Side-chain substitutions in a minibinder against EprI

Target, the bacterial protein EprI: MADWNGYIMDISKQFDQGVDDLNQQVEKALEDLATNPSDPKFLAEYQSALAEYTLYRNAQSNVVKAYKDLDSAIIQNFR

Starting design, a 92-residue minibinder: SRFIRLLLRIVESLKAIKREAKSPDDALRRLKSLINLVKDNAKYFNKSQKKLLAAQMKIVIALIDKVKGASKESSRKLKREIREFIKNELLN

The two are predicted to dock like this:
Amino acid sequence: MADWNGYIMDISKQFDQGVDDLNQQVEKALEDLATNPSDPKFLAEYQSALAEYTLYRNAQSNVVKAYKDLDSAIIQNFR
Amino acid sequence: SRFIRLLLRIVESLKAIKREAKSPDDALRRLKSLINLVKDNAKYFNKSQKKLLAAQMKIVIALIDKVKGASKESSRKLKREIREFIKNELLN
Repeated sequence: MADWNGYIMDISKQFDQGVDDLNQQVEKALEDLATNPSDPKFLAEYQSALAEYTLYRNAQSNVVKAYKDLDSAIIQNFR
Repeated sequence: SRFIRLLLRIVESLKAIKREAKSPDDALRRLKSLINLVKDNAKYFNKSQKKLLAAQMKIVIALIDKVKGASKESSRKLKREIREFIKNELLN
């Protein structure tokens, strides 16, 4: 039998890799802001990158929990 | 975002199939429709997003193996279709 926990771990791993991309965007936006601290464009870009990171993390938590609740036996119980 | 909505829709569709499918073949038909939805949206996503979709499609393959009483040929055909989608469109 396929390891259901292994499938969930793979999804979490793929989320973590996507989060790393967003972390790099946040770090770059922060560096750009530090170079030009009075430019509202760079502050807005940093805030936007941070918001995307936060939304992605919330989605990660919700999707992983939903698959944990789904149980691999979900489709076996027909009449 | 479009990607986040698709991720959540996939999970909710799987839950709905558990609650509402009337037969093993109905479950396979609904899973096929879900796969078509993912295929229609995959072109809008980047490489990292496609890898995450591929992980979800592997879960769907595993769930097809759990649909007891479905036609073996229908199950095999759908799993092959999903594997080809993963290879050619998501992880290419």

The site on EprI was largely helical and rich in aromatic and aliphatic side chains. Binder helix 1 lay along target Phe15, Tyr56, Val63, Tyr67 and Leu70, while binder helix 3 faced target Trp4, Tyr7, Ile11 and Tyr67. Binder helix 2 and nearby loops met target Phe78. All structures were modeled, and every binding effect is a prediction rather than a measurement. The starting design served as the first running best.

The first design had leucine in place of Ala55, in helix 3, and our model suggested that this hindered recognition of the target. Ala55 had rested against target Ile11, but with leucine the binder could not be placed reliably. The space beside Ile11 may have suited only a small side chain, though no contacts were available to confirm this. Ala55 was kept.

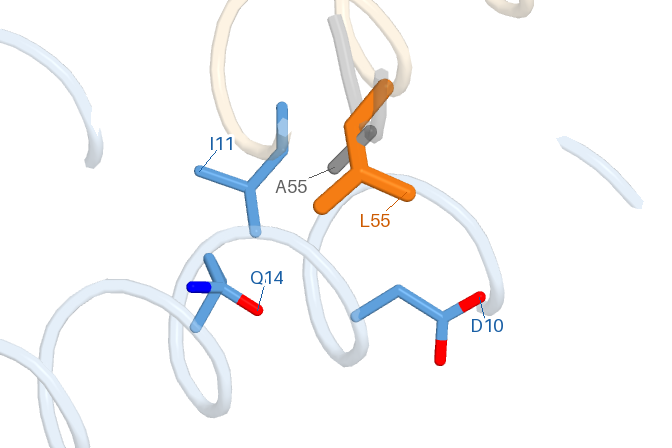
Leucine in place of Ala55 near target Asp10, Ile11 and Gln14, with the old side chain gray, the new one orange and target residues blue. Only one of the repeated predictions is pictured each time, with dashes for its possible hydrogen bonds; some don't hold up in repeat predictions, and the text doesn't count them.

With phenylalanine in place of Leu14 (helix 1) and glutamine in place of Lys66 (helix 3), the target was predicted to be bound worse than by the running best. Phe14 met target Tyr67 and Leu70, as leucine had, and Gln66 settled against target Met1, which lysine had only grazed. Binder Lys18 gained target Ala73, but binder Val11, Lys58 and Lys68 lost target Tyr67, Tyr7 and Gln76, respectively. These scattered losses suggested a shifted fit that could not be assigned to either substitution, and both were dropped.

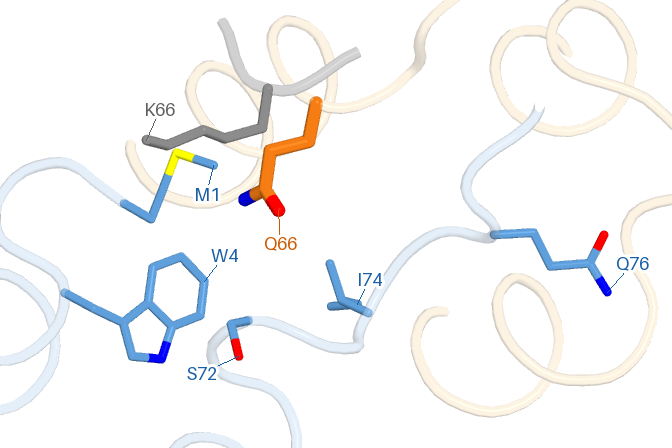
Glutamine in place of Lys66, with target Met1, Trp4, Ser72, Ile74 and Gln76.

Against the running best, tryptophan in place of Leu52 with aspartate in place of Lys58, both in helix 3, likely lost on binding. Trp52 kept target Gln14 and Phe15 but exchanged Ile11 for Val63. Asp58 hardly reached target Tyr7, against which the longer lysine had lain. Helix 1 also changed partners, with binder Lys18 leaving target Ile74. Either the bulky indole or the short carboxylate could have been responsible, and neither was retained.

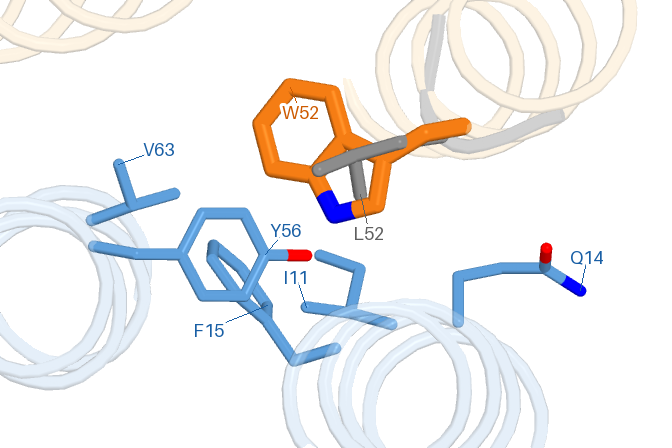
Tryptophan in place of Leu52, with target Ile11, Gln14, Phe15, Tyr56 and Val63.

Methionine in place of Lys15, in helix 1, seemed to leave predicted affinity about where it was. Lysine had skimmed target Ala66, Leu70 and Ile74, whereas the nonpolar methionine made firm contact with Leu70. Binder Lys68 meanwhile lost target Gln76, which may have offset any gain. The running best stood.

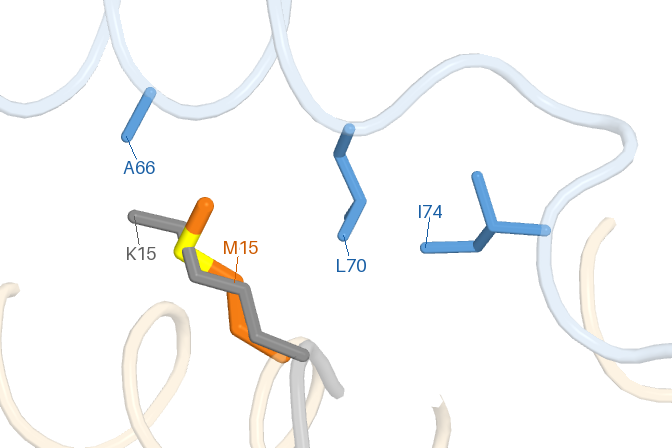
Methionine in place of Lys15, with target Ala66, Leu70 and Ile74.

Put simply, arginine in place of Lys66 was expected to make the binder stick about as tightly as before. Lysine had only brushed target Met1, Ser72, Ile75 and Gln76, and arginine was similarly loose beside Ile74 and Ile75. Binder Lys18 lost target Ile74. Exchanging long, positive side chains at a lightly engaged position apparently mattered little, and lysine stayed.

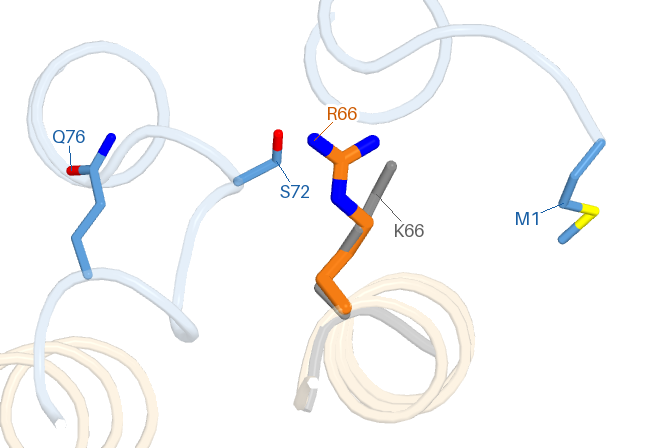
Arginine in place of Lys66, with target Met1, Ser72 and Gln76.

With isoleucine in place of Leu52 and glutamine in place of Lys66, the modeled interface became neither clearly stronger nor weaker. Ile52 held target Gln14 and Phe15 but not Ile11, Gln66 remained peripheral, and binder Ile4 lost target Tyr56. A hydrophobic residue of leucine's size thus appeared acceptable at position 52. Glutamine's tolerance here also hinted that Phe14 had been the liability in the earlier pair, although neither was tested alone. Neither substitution was adopted.

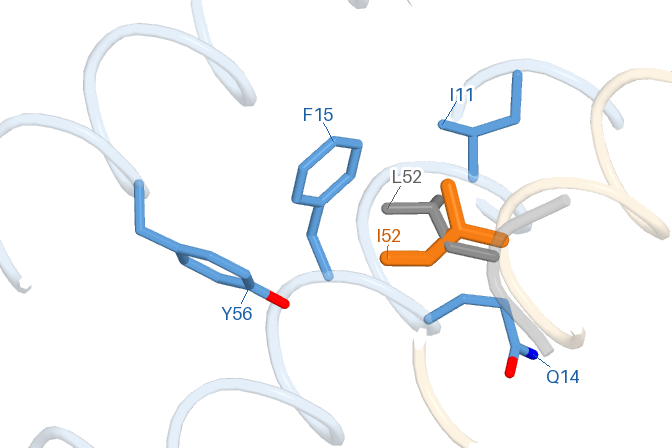
Isoleucine in place of Leu52, with target Ile11, Gln14, Phe15 and Tyr56.

Our model suggested that alanine in place of Pro24, in helix 2, had little effect on recognition. The proline ring had lain against target Phe78, which the smaller alanine scarcely reached. Binder Ala21 and Ala27 also bordered that aromatic ring and may have covered it adequately. Proline was kept.

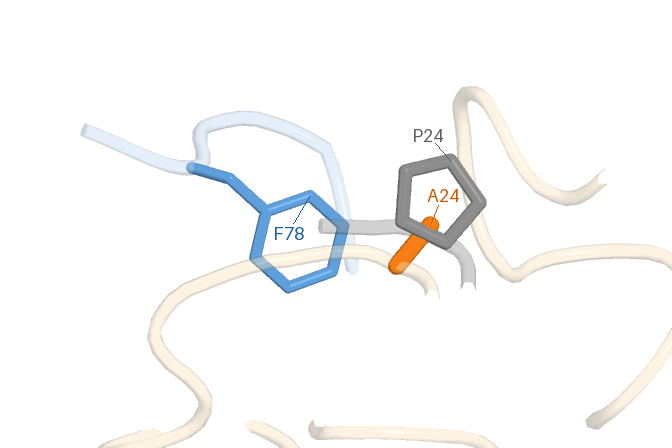
Alanine in place of Pro24, with target Phe78.

Following substitution of arginine for Gln56 and leucine for Ile59, both in helix 3, the target was predicted to be bound far worse than by the running best. Gln56 had lain against target Tyr67 and hydrogen-bonded to it, while Ile59 had sat among target Trp4, Tyr7, Ile11 and Tyr67. The new design yielded no dependable binding arrangement. A long, charged arginine or a differently branched leucine might have been hard to accommodate in this aromatic cluster, but their effects could not be separated. Both were discarded.

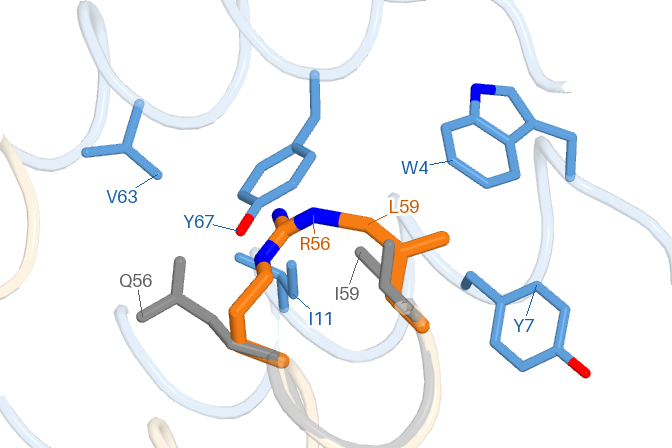
Leucine in place of Ile59 and arginine in place of Gln56, laid onto the earlier design's pose, with target Trp4, Tyr7, Ile11, Val63 and Tyr67.

Against the running best, phenylalanine in place of Leu6, in helix 1, likely won on binding. Neither side chain touched the target consistently, so direct contact did not explain the result. Binder Ile4 gained target Glu52, binder Leu7 gained target Ala59, and binder Val11 moved from target Ala66 and Tyr67 to Asn62. Binder Leu14 lost target Leu70. The larger ring may have reseated helix 1 indirectly. This design became the running best.

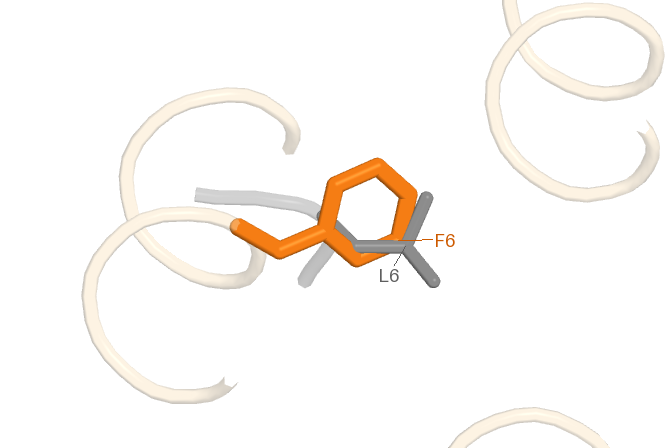
Phenylalanine in place of Leu6, with no target residue close enough to be drawn.

Phenylalanine in place of Leu8 (helix 1), together with asparagine in place of Ser23 (a loop), seemed to leave predicted affinity higher. Leu8 had touched target Ala59, whereas Phe8 spread across Asn58, Ala59 and Asn62. Asn23, like serine, only grazed target Phe78. The broad ring covering more of the target helix was a plausible explanation, but no design separated the substitutions. Both joined Phe6 in the running best.

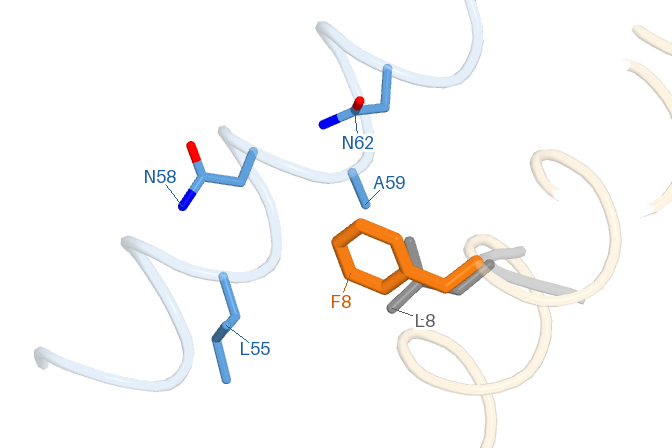
Phenylalanine in place of Leu8, with target Leu55, Asn58, Ala59 and Asn62.

Alanine in place of Ser75, in helix 4, was expected to make the binder stick much as before. Neither residue had lasting contact with the target, so removing the hydroxyl presumably altered nothing at the interface. Serine remained.

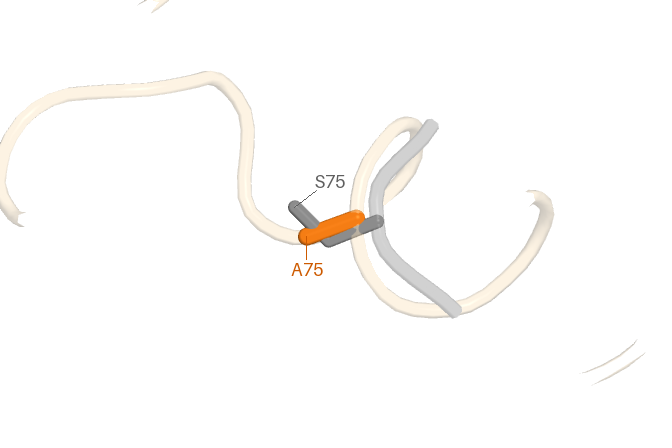
Alanine in place of Ser75, with no target residue near enough to be drawn.

Under substitution of methionine for Leu7, in helix 1, the computed interface kept about the same strength. Methionine retained leucine's contacts with target Phe15 and Val63 but lost target Ala59. This nonpolar patch appeared to accept either a branched or a flexible hydrophobic chain. The running best was unchanged.

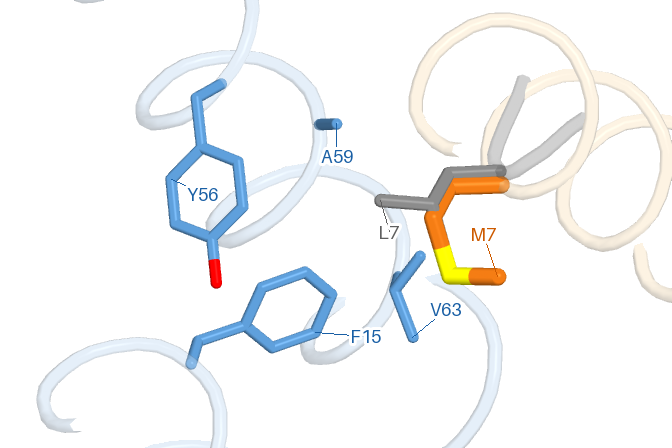
Methionine in place of Leu7, with target Phe15, Tyr56, Ala59 and Val63.

Our model suggested that isoleucine in place of Leu63, in helix 3, did not appreciably affect recognition. In the running best, leucine touched target Trp4, Tyr67, Leu70, Asp71 and Ile74, while isoleucine reached only Trp4 and Leu70. Keeping a hydrophobic group between those residues may have mattered more than its exact shape. Leucine was retained.

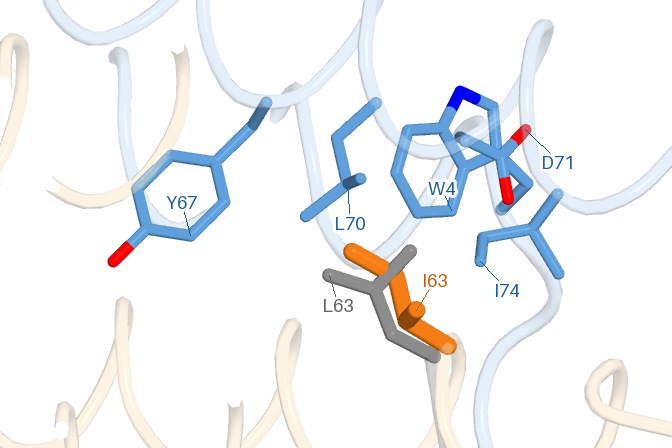
Isoleucine in place of Leu63, with target Trp4, Tyr67, Leu70, Asp71 and Ile74.

With glutamine in place of Leu63, the target was predicted to be bound far worse than by the running best. Glutamine hydrogen-bonded to the backbone of target Ser72 and Ile74 and still touched Ile74, but it left Trp4, Tyr67, Leu70 and Asp71. Although binder Leu14 regained target Leu70, binder Lys66 lost target Asp71, and binder Lys68 lost both target Arg79 and its backbone hydrogen bond with target Phe78. Given the isoleucine result, the polar amide probably failed to replace hydrophobic burial, despite its new hydrogen bonding. It was not carried forward.

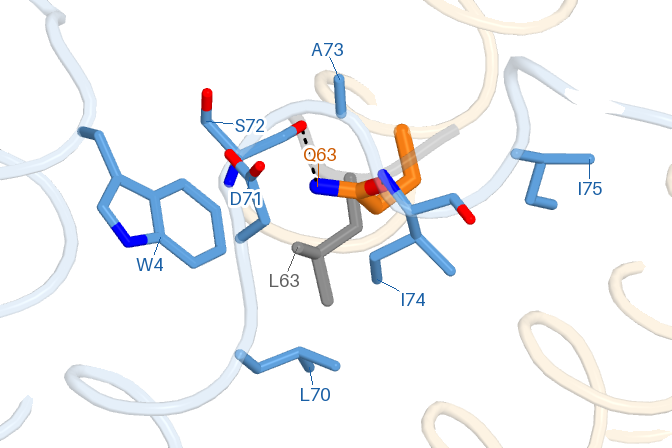
Glutamine in place of Leu63, with target Trp4, Leu70, Asp71, Ser72, Ile74 and Ile75.

Against the running best, isoleucine in place of Val60, in helix 3, likely tied on binding. Both side chains made only glancing contact with target Tyr67, so the extra carbon apparently found nothing more to cover. Valine stayed.

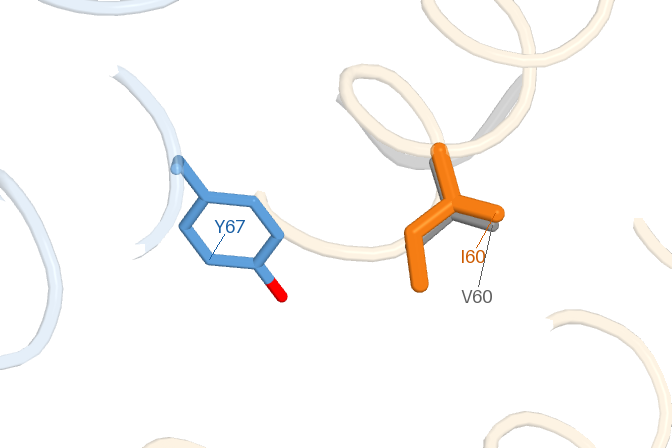
Isoleucine in place of Val60, with target Tyr67.

Alanine in place of Ile59 seemed to leave predicted affinity higher. Binder Ala59 kept target Trp4 and Tyr67 while giving up Tyr7 and Ile11, so added contact did not account for the gain. Isoleucine may have crowded the aromatic cluster, with a methyl group allowing helix 3 to sit more comfortably. That reading was compatible with the earlier design containing leucine here, although it had also carried Arg56. Alanine entered the running best.

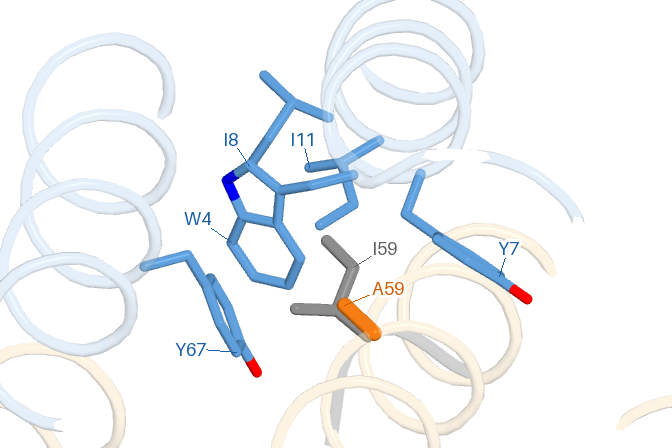
Alanine in place of Ile59, with target Trp4, Tyr7, Ile8, Ile11 and Tyr67.

Threonine in place of Ile4 (helix 1) with lysine in place of Ala21 (a loop) was expected to make the binder stick about as tightly as before. Ile4 had lain against target Glu52, Leu55 and Tyr56; threonine kept Leu55 and hydrogen-bonded to Glu52. Lys21 met target Asn77, where alanine had met Phe78. Binder Phe3 and Phe8 picked up target Tyr56 and Leu55, respectively, and the backbone of binder Ser1 bonded to target Glu52, but binder Lys68 lost its backbone bond to target Phe78. Gains and losses may have balanced, and neither substitution was kept.

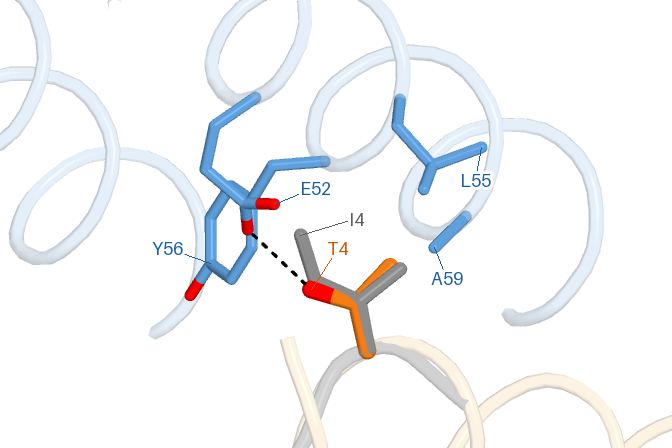
Threonine in place of Ile4, with target Glu52, Leu55, Tyr56 and Ala59.

With threonine in place of Leu31, in helix 2, the modeled interface was about equally strong. Leucine had only skimmed target Leu70, and the shorter, more polar threonine made no persistent contact. Such a marginal contact was apparently dispensable, and the running best stood.

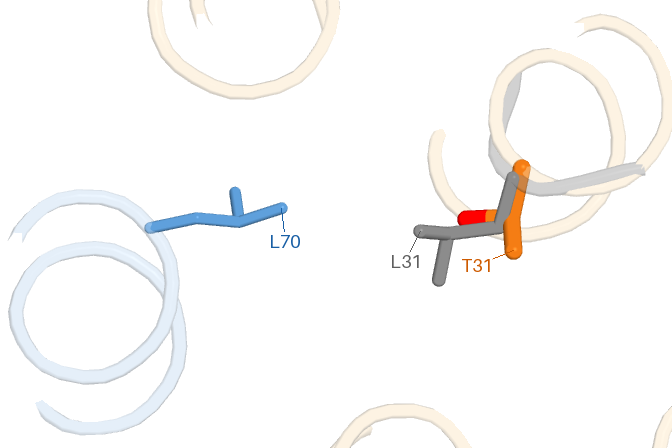
Threonine in place of Leu31, with target Leu70.

The best design overall carried Phe6, Phe8, Asn23 and Ala59. It was predicted to bind far better than the starting design, and its interface was modeled with confidence.

Final design: SRFIRFLFRIVESLKAIKREAKNPDDALRRLKSLINLVKDNAKYFNKSQKKLLAAQMKAVIALIDKVKGASKESSRKLKREIREFIKNELLN

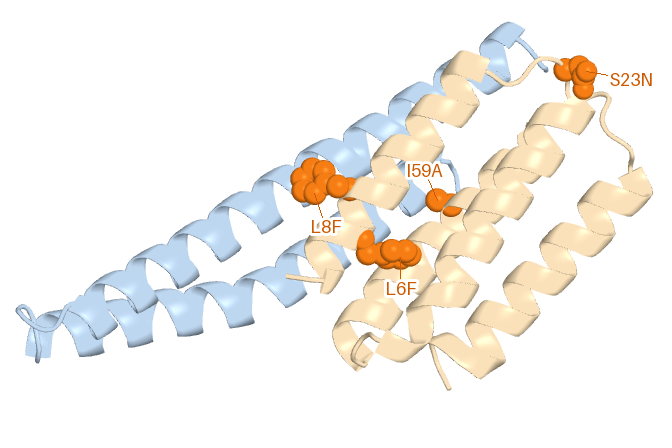
The final complex, with the target pale blue, the binder pale orange and side chains that differ from the start shown as orange spheres.

The predictions favored a largely hydrophobic interface carried by binder helices 1 and 3. On helix 3, they favored leucine or isoleucine at position 63 beside target Trp4 and Leu70, alanine at 59 against target Trp4 and Tyr67, and alanine at 55 against target Ile11. A medium-sized aliphatic residue suited position 52 beside target Gln14 and Phe15, and Gln56 supplied a hydrogen bond to target Tyr67. On helix 1, they favored leucine or methionine at 7 against target Phe15 and Val63, phenylalanine at 6 without direct contact, and phenylalanine at 8 across target Asn58, Ala59 and Asn62, the last tested only with Asn23. At the edge of the final interface, binder Lys66 formed a salt bridge with target Asp71, and binder Lys68 made a backbone hydrogen bond with target Phe78.

The predictions argued against a polar residue such as glutamine at binder position 63 and added bulk at 55. They also disfavored Arg56 with Leu59, Trp52 with Asp58, and Phe14 with Gln66, each as a pair. Overall, they favored small side chains where helix 3 lay against target Trp4 and Ile11, with larger hydrophobic groups on helix 1.